# Varying a nanobody against a secreted protein

The nanobody covered a patch of strands and adjoining loops on its target, a secreted protein. This surface mixed small and nonpolar side chains with polar ones and an exposed acid.

Target sequence: MRKLLKGLLFAFVSQGALAASNATYLSCPGVDKRADDLVVVLDQQAGTASLQSGKSGEGLNFVSPASFGPKEVMWRYQSDRYPRKFSVDRVSLVLKVETTSTMTDKVYVESSTCTIVKPPSGAKF

Starting nanobody: QVQLVESGGGLVQAGGSLRLSCAASGSTSSIDLMGWYRQAPGKQRDFLAVISRDGSTAYADSVKGRFTISRDNAKNTAYLQMNSLKVEDTAVYYCAAFILRNPLTRYWGQGTQVTVSS

In silico complex, binder last:
């Protein structure tokens, strides 16, 4: 009885409001030296991964469906010329970014050892 | 602002199928992901499936192979095709929309009841 009431309140309260989540925030400075402020947000309850960097463009500023496997979390960035695959190892916290050139089929791999960080204090929106 | 309206829920026998729809309106150009979630009485809200504007998807293990998410970007509508339904799929099903710059902010629909009888 009490759990049903709380569940119904959750369904109605979150529309249009800022809400905290139980997501994991990772600082991942090693992928791109020009974007050493990269933060990866892994939200298993939402099924998503997102990347945020004030020093980079769309390739490091997006939200994606993510596969939360037992060893790693994986997601993709779609691009006609340079699609990317991302993975974070759940134990080592190593982020790997595989970029494939669809013109040459060459694969470029970048990585960063990430650290778990606190989410930003308070809602900014 | 984004408003989401779910439809297509109802009563169905185990083994049956339903297709849920979620129509988005308002500032829909800001939506990148749309997703489906459910909450059964006395349980936490569960992730089911999520789809990007580009068509990339992720599914919860519990529904892989039975549920399929899709979207029509021109109609700003997401769909959940649910096949081989089981009694344990009984829940309120919620649609959500996500915007790129704030992964903590998401918009939710009102929910639609799905009841699976044996």
């Amino acid at each position: 009885m009490r759990k049903l009431l709380k569940g119904l309140l959750f369904a109605f309260v979150s529309q249009g409001a800022l809400a905290a989540s139980n997501a994991t925030y990772l600082s991942c400075p090693g992928v791109d030296k020009r974007a050493d402020d990269l933060v990866v947000v892994l939200d298993q309850q939402a099924g998503t991964a997102s990347l945020q960097s004030g020093k980079s463009g769309e390739g490091l500023n997006f939200v994606s469906p993510a596969s939360f496997g037992p060893k790693e979390v994986m997601w993709r960035y779609q691009s006609d010329r340079y699609p990317r695959k991302f993975s974070v190892d759940r134990v080592s916290l190593v982020l790997k970014v595989e970029t494939t050139s669809t013109m040459t089929d060459k694969v470029y791999v970048e990585s960063s050892t990430c650290t778990i960080v606190k989410p930003p204090s308070g809602a900014k929106f | 602002q984004v408003q989401l309206v779910e439809s297509g829920g109802g009563l169905v026998q185990a083994g049956g199928s339903l297709r849920l729809s979620c129509a988005a309106s308002g500032s829909t150009s800001s939506i990148d992901l749309m997703g489906w979630y459910r909450q059964a009485p006395g349980k936490q809200r569960d992730f089911l499936a999520v789809i990007s504007r580009d068509g990339s998807t992720a599914y919860a293990d519990s529904v892989k192979g039975r549920f399929t998410i899709s979207r029509d970007n021109a109609k700003n509508t997401a769909y959940l095709q649910m096949n081989s339904l089981k009694v344990e799929d009984t829940a309120v099903y919620y649609c959500a929309a996500f915007i790129l710059r704030n992964p903590l902010t998401r918009y939710w629909g009102q929910g639609t009841q799905v009841t699976v009888s044996s």

Numbering runs sequentially along each chain, without an antibody scheme. At the start, the binder's CDR1 and CDR2 gathered around target P65, its framework met target A46 and G47, and its CDR3 reached target D43, Q52 and F62. All structures and binding effects described here were computed, not measured. Each design was built on, and compared with, the best one so far, called the working design.

## 1. N102G

Binder N102, in CDR3, had no steady contact with the target. Changing it to glycine was predicted to diminish binding greatly, and no reliable pose emerged. Lost contacts could not explain this, but glycine may have made the loop too flexible.

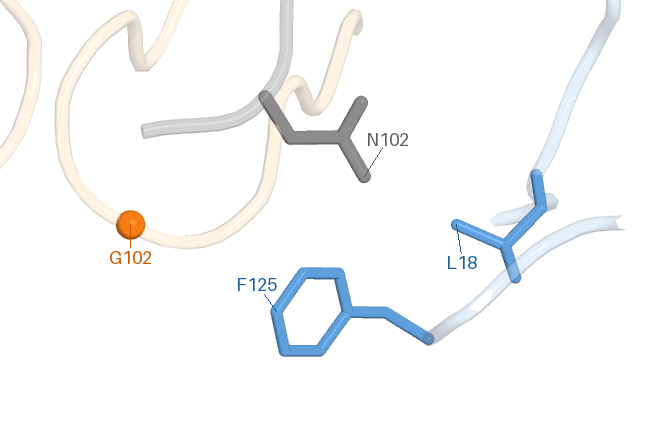
N102G overlaid on the earlier pose with target L18 and F125, showing the old side chain in gray, the new in orange and the target in blue. Here and below, any dashes link polar atoms that lie close in one sampled model; a bond that most other predictions lack is treated as absent in the text.

## 2. A58T

Binder A58, in CDR2, rested against target P65. With threonine there, the nanobody was far less likely to bind, by the model, and could not be placed with confidence. The branched side chain was probably too bulky beside the proline ring.

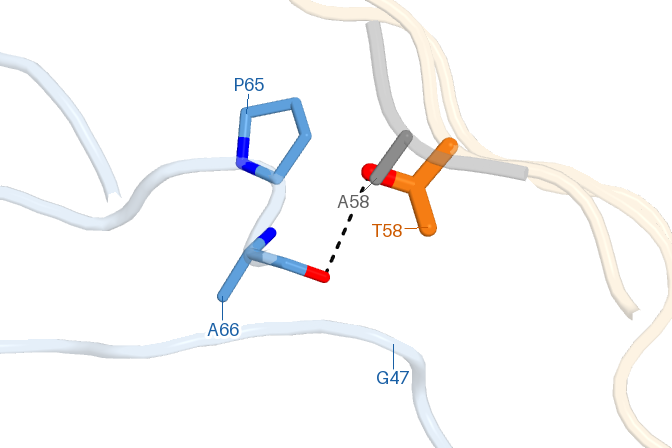
A58T with target G47, P65 and A66.

## 3. L100M + T105S

In the binder's CDR3, L100 lay against target F62, while T105 made no lasting contact. The pair of changes was predicted to boost binding and gave a new working design. The pose shifted, with M100 still on F62 and S105 still free of the target. Flexible methionine may have fitted the aromatic ring better, though this design could not separate the two changes.

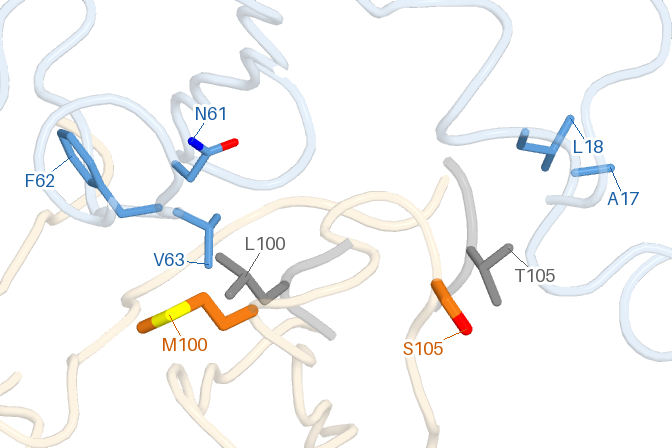
L100M + T105S with target A17, L18, N61, F62 and V63.

## 4. L33K + D54P

Binder L33, in CDR1, nestled among target T48, V63, S64 and P65, and binder D54, in CDR2, touched target Q78. Predicted binding fell sharply with the two changes, leaving no dependable pose. Lysine may have put a charge in a sheltered spot, or proline may have distorted CDR2.

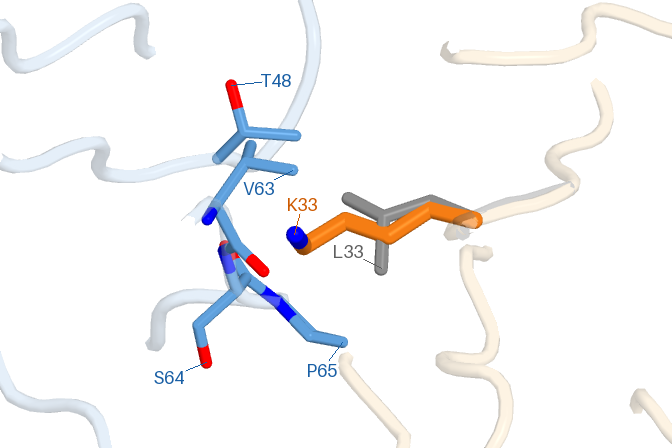
L33K overlaid on the earlier pose with target T48, V63, S64 and P65.

## 5. A58L + F98L

In the working design, binder A58 touched target P65 and A66, and F98 in CDR3 covered target A46. The model made this variant much less likely to bind and found no convincing pose. Crowding at position 58, loss of the aromatic ring at 98, or both could have been responsible.

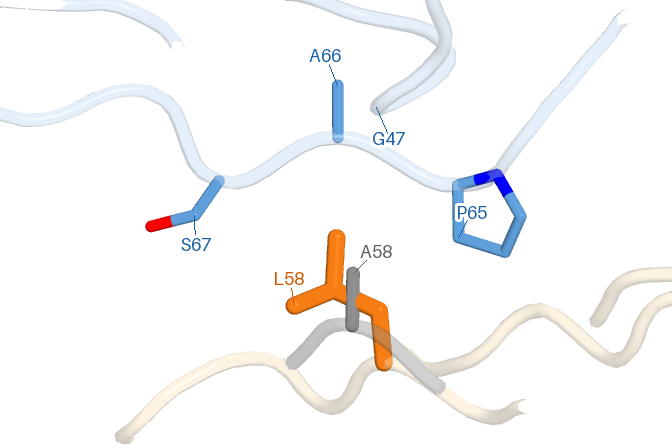
A58L with target G47, P65, A66 and S67.

## 6. A58L

Here only binder A58, next to target P65 and A66, was changed. Leucine was predicted to diminish binding severely, again without a trustworthy pose. It was therefore enough to explain the previous result, probably through its bulk, and the effect of F98L remained unknown.

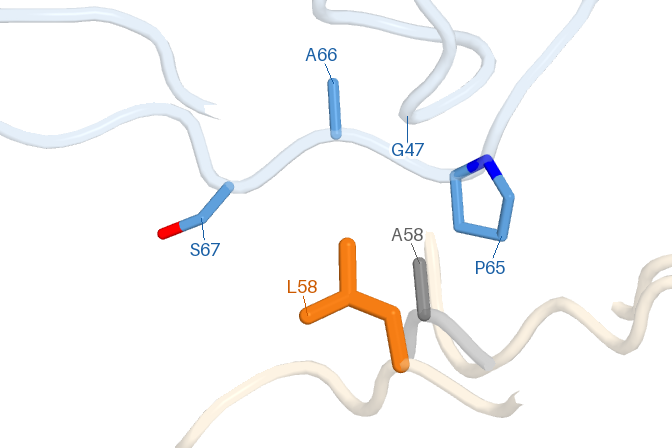
A58L alone, with target G47, P65, A66 and S67.

## 7. D54E

Binder D54 lay against Q78, in a target loop. Glutamate made the nanobody more likely to bind, by the model, and was carried forward. E54 touched the same glutamine. Its extra methylene may have eased the reach while preserving the charge, but no new contact accounted for the gain.

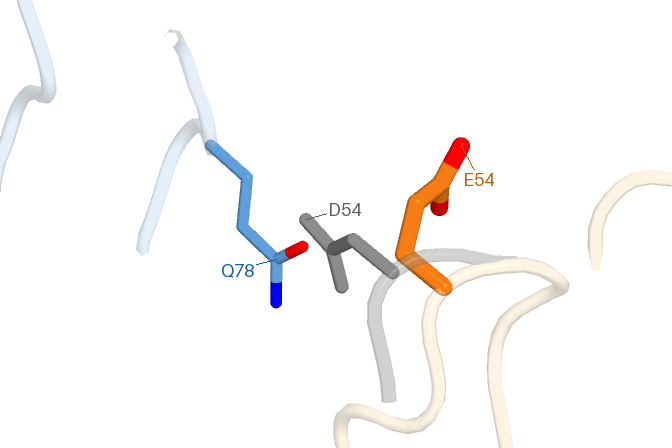
D54E with target Q78.

## 8. A58L

Leucine again replaced binder A58, which sat on target P65, now with E54 present. The predicted loss of binding was large, and the model settled on no pose. The change elsewhere in CDR2 had apparently made no room for it.

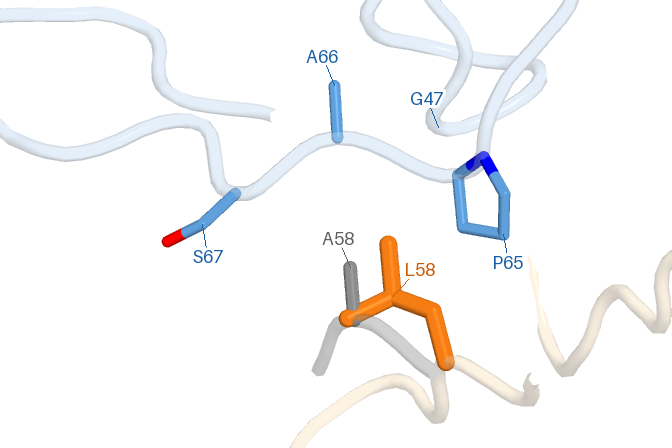
A58L with target G47, P65, A66 and S67.

## 9. T57A

Binder T57, in CDR2, only grazed target P65. Alanine left predicted binding about the same and was not kept. A57 also brushed P65, while neighboring binder S56 lost its contact with P65 and its hydrogen bond to target Q78. Neither the threonine side chain nor those contacts seemed essential.

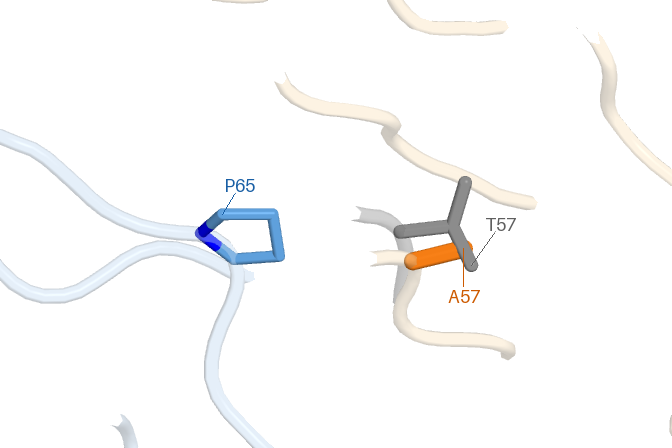
T57A with target P65.

## 10. L33R + A58R

Binder L33 lay on target T48 and V63 through P65, and binder A58 also met P65. With both changed to arginine, binding was far less likely, by the model, and no credible pose remained. Long, charged side chains probably suited this close-fitting patch poorly, although their separate effects were unresolved.

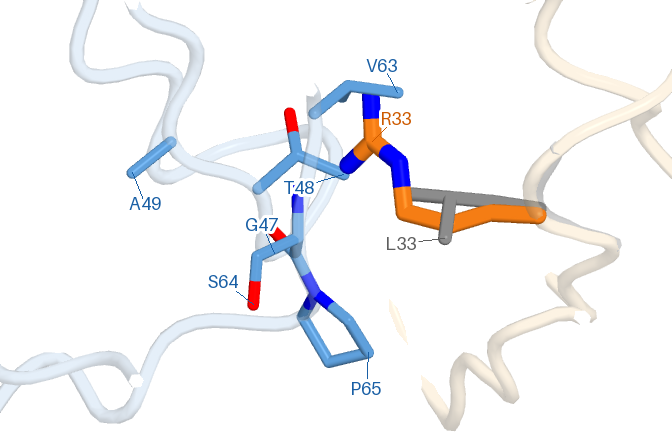
L33R overlaid on the earlier pose with target G47, T48, A49, V63, S64 and P65.

## 11. M100L

Binder M100 now touched both N61 and F62 of the target. Restoring leucine was predicted to diminish binding, so methionine stayed. L100 held on to F62 but lost N61, suggesting that the longer, unbranched chain covered this surface better. Because S105 was unchanged, the comparison supported a contribution from M100 itself in design 3.

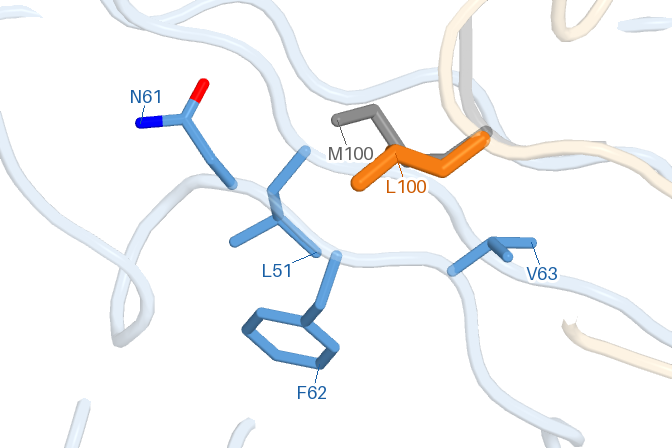
M100L with target L51, N61, F62 and V63.

## 12. D32F

Binder D32, in CDR1, leaned on target V63. The phenylalanine variant was less likely to bind, by the model, and was set aside. F32 still touched V63, so the contacts did not explain the decline. A nonpolar neighbor was evidently no guarantee that a greasier side chain would help.

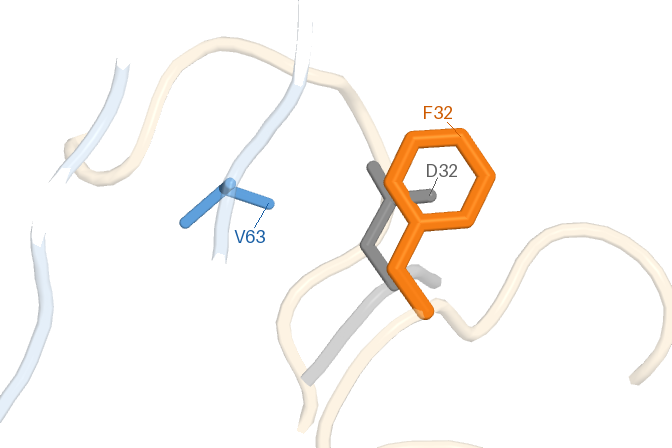
D32F with target V63.

## 13. S52P

Binder S52 was another CDR2 residue bordering target P65. Proline was predicted to diminish binding drastically, and the complex had no reliable pose. With its constrained backbone and missing amide hydrogen, proline may have bent CDR2 out of shape.

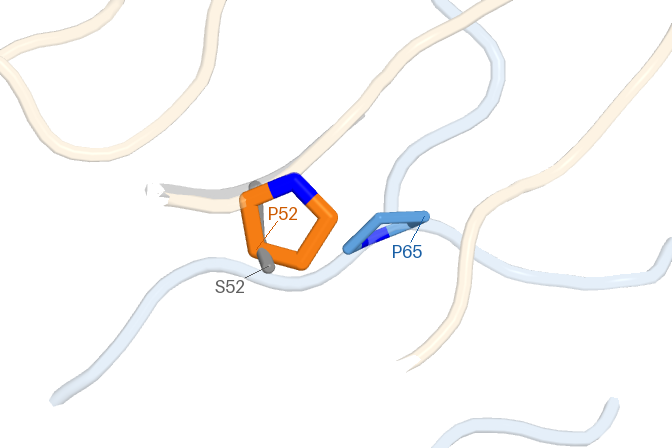
S52P with target P65.

## 14. R101I

Binder R101, in CDR3, made only glancing contact with target F125. With isoleucine, the nanobody was about as likely to bind, by the model, and the working design stood. I101 had no steady partner, while the pose shifted and binder M100 picked up target Q52 and V63. Position 101 appeared to contribute little directly.

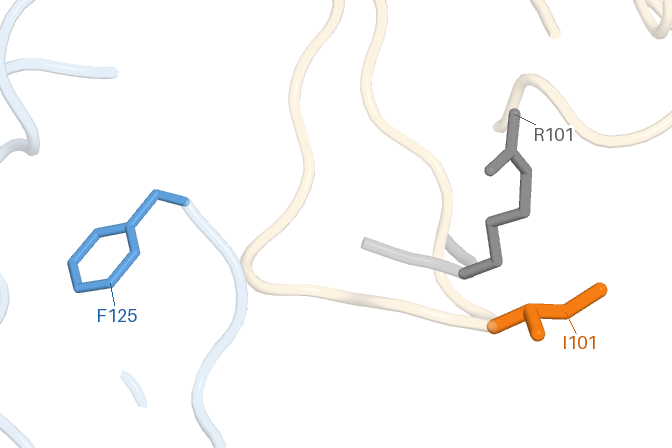
R101I with target F125.

## 15. N102R

Binder N102 still lacked a steady partner on the target. Arginine was predicted to boost binding greatly, and this became the working design. R102 lay along target Q52 and S53 and hydrogen-bonded to the S53 backbone. As the pose shifted, binder M100 gained target Q52 and binder L104 gained target V63, while binder S56 left target P65 and binder P103 left target S50. Arginine's length and hydrogen-bond donors probably let it anchor CDR3 to a polar edge that asparagine had not engaged.

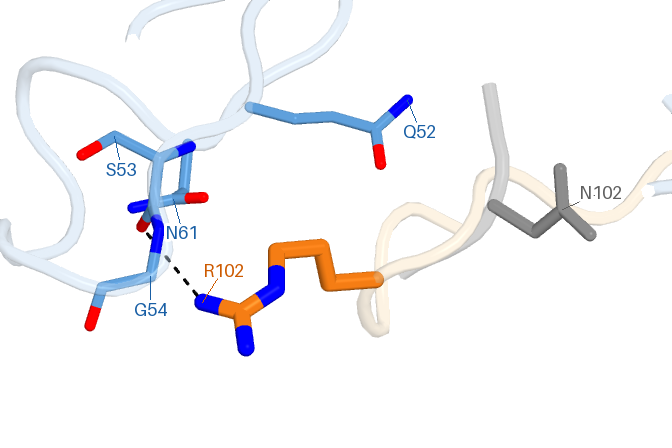
N102R with target Q52, S53, G54 and N61, the old binder overlaid on the new pose.

## 16. L33N + P103R

Binder L33 retained its seat on target T48, V63, S64 and P65, whereas P103 in CDR3 just skimmed target Q52 and F125. Together, the changes were predicted to diminish binding steeply, with no convincing pose. Asparagine may have sacrificed nonpolar packing, or removing proline may have loosened CDR3.

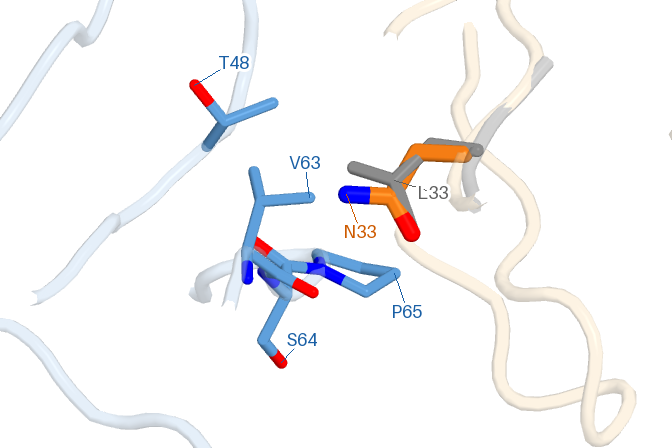
L33N overlaid on the earlier pose with target T48, V63, S64 and P65.

## 17. A58W + R102T

Binder A58 sat against target P65, and binder R102 touched target Q52 and S53, bonding to the latter's backbone. By the model, the double variant was far less likely to bind. The pose moved, and neither W58 nor T102 kept a steady contact. Tryptophan was probably too large and threonine too short, but the loss could not be divided between them.

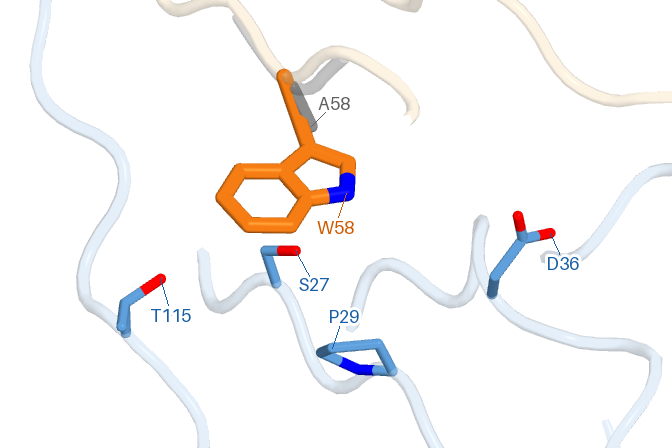
A58W with target S27, P29, D36 and T115, the old binder overlaid on the new pose.

## What the predictions favored

The best design was design 15, carrying D54E + L100M + N102R + T105S. It was far more likely to bind than the start, by the model, and its interface was confidently predicted.

Final nanobody: QVQLVESGGGLVQAGGSLRLSCAASGSTSSIDLMGWYRQAPGKQRDFLAVISREGSTAYADSVKGRFTISRDNAKNTAYLQMNSLKVEDTAVYYCAAFIMRRPLSRYWGQGTQVTVSS

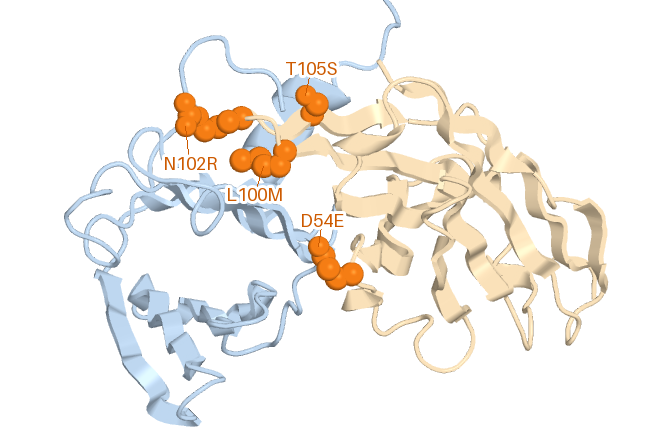
The final complex, with the target in pale blue, the binder in pale orange and the side chains that differ from the start as orange spheres.

Around target P65, the predictions favored a snug fit from binder L33, V50, S52 and A58. Every design that enlarged A58 fared much worse, as did proline at 52. Charged or polar replacements for L33 also fared badly, though always alongside another change.

Elsewhere, the model preferred long side chains: binder M100 across target Q52 and N61 through V63, binder R102 bonding to the target S53 backbone, and binder E54 beside target Q78. Binder Y37, F47 and F98 supplied aromatic cover around target A46, and binder R106 formed a salt bridge with target D43, but none of these was changed on its own. Binder positions 57 and 101 tolerated the changes tried, and the value of S105 remained unresolved.

Overall, the predictions favored keeping the contacts around target P65 compact and extending CDR3 toward target Q52 and S53, while avoiding bulk at binder position 58, proline at 52, phenylalanine at 32 and glycine at 102.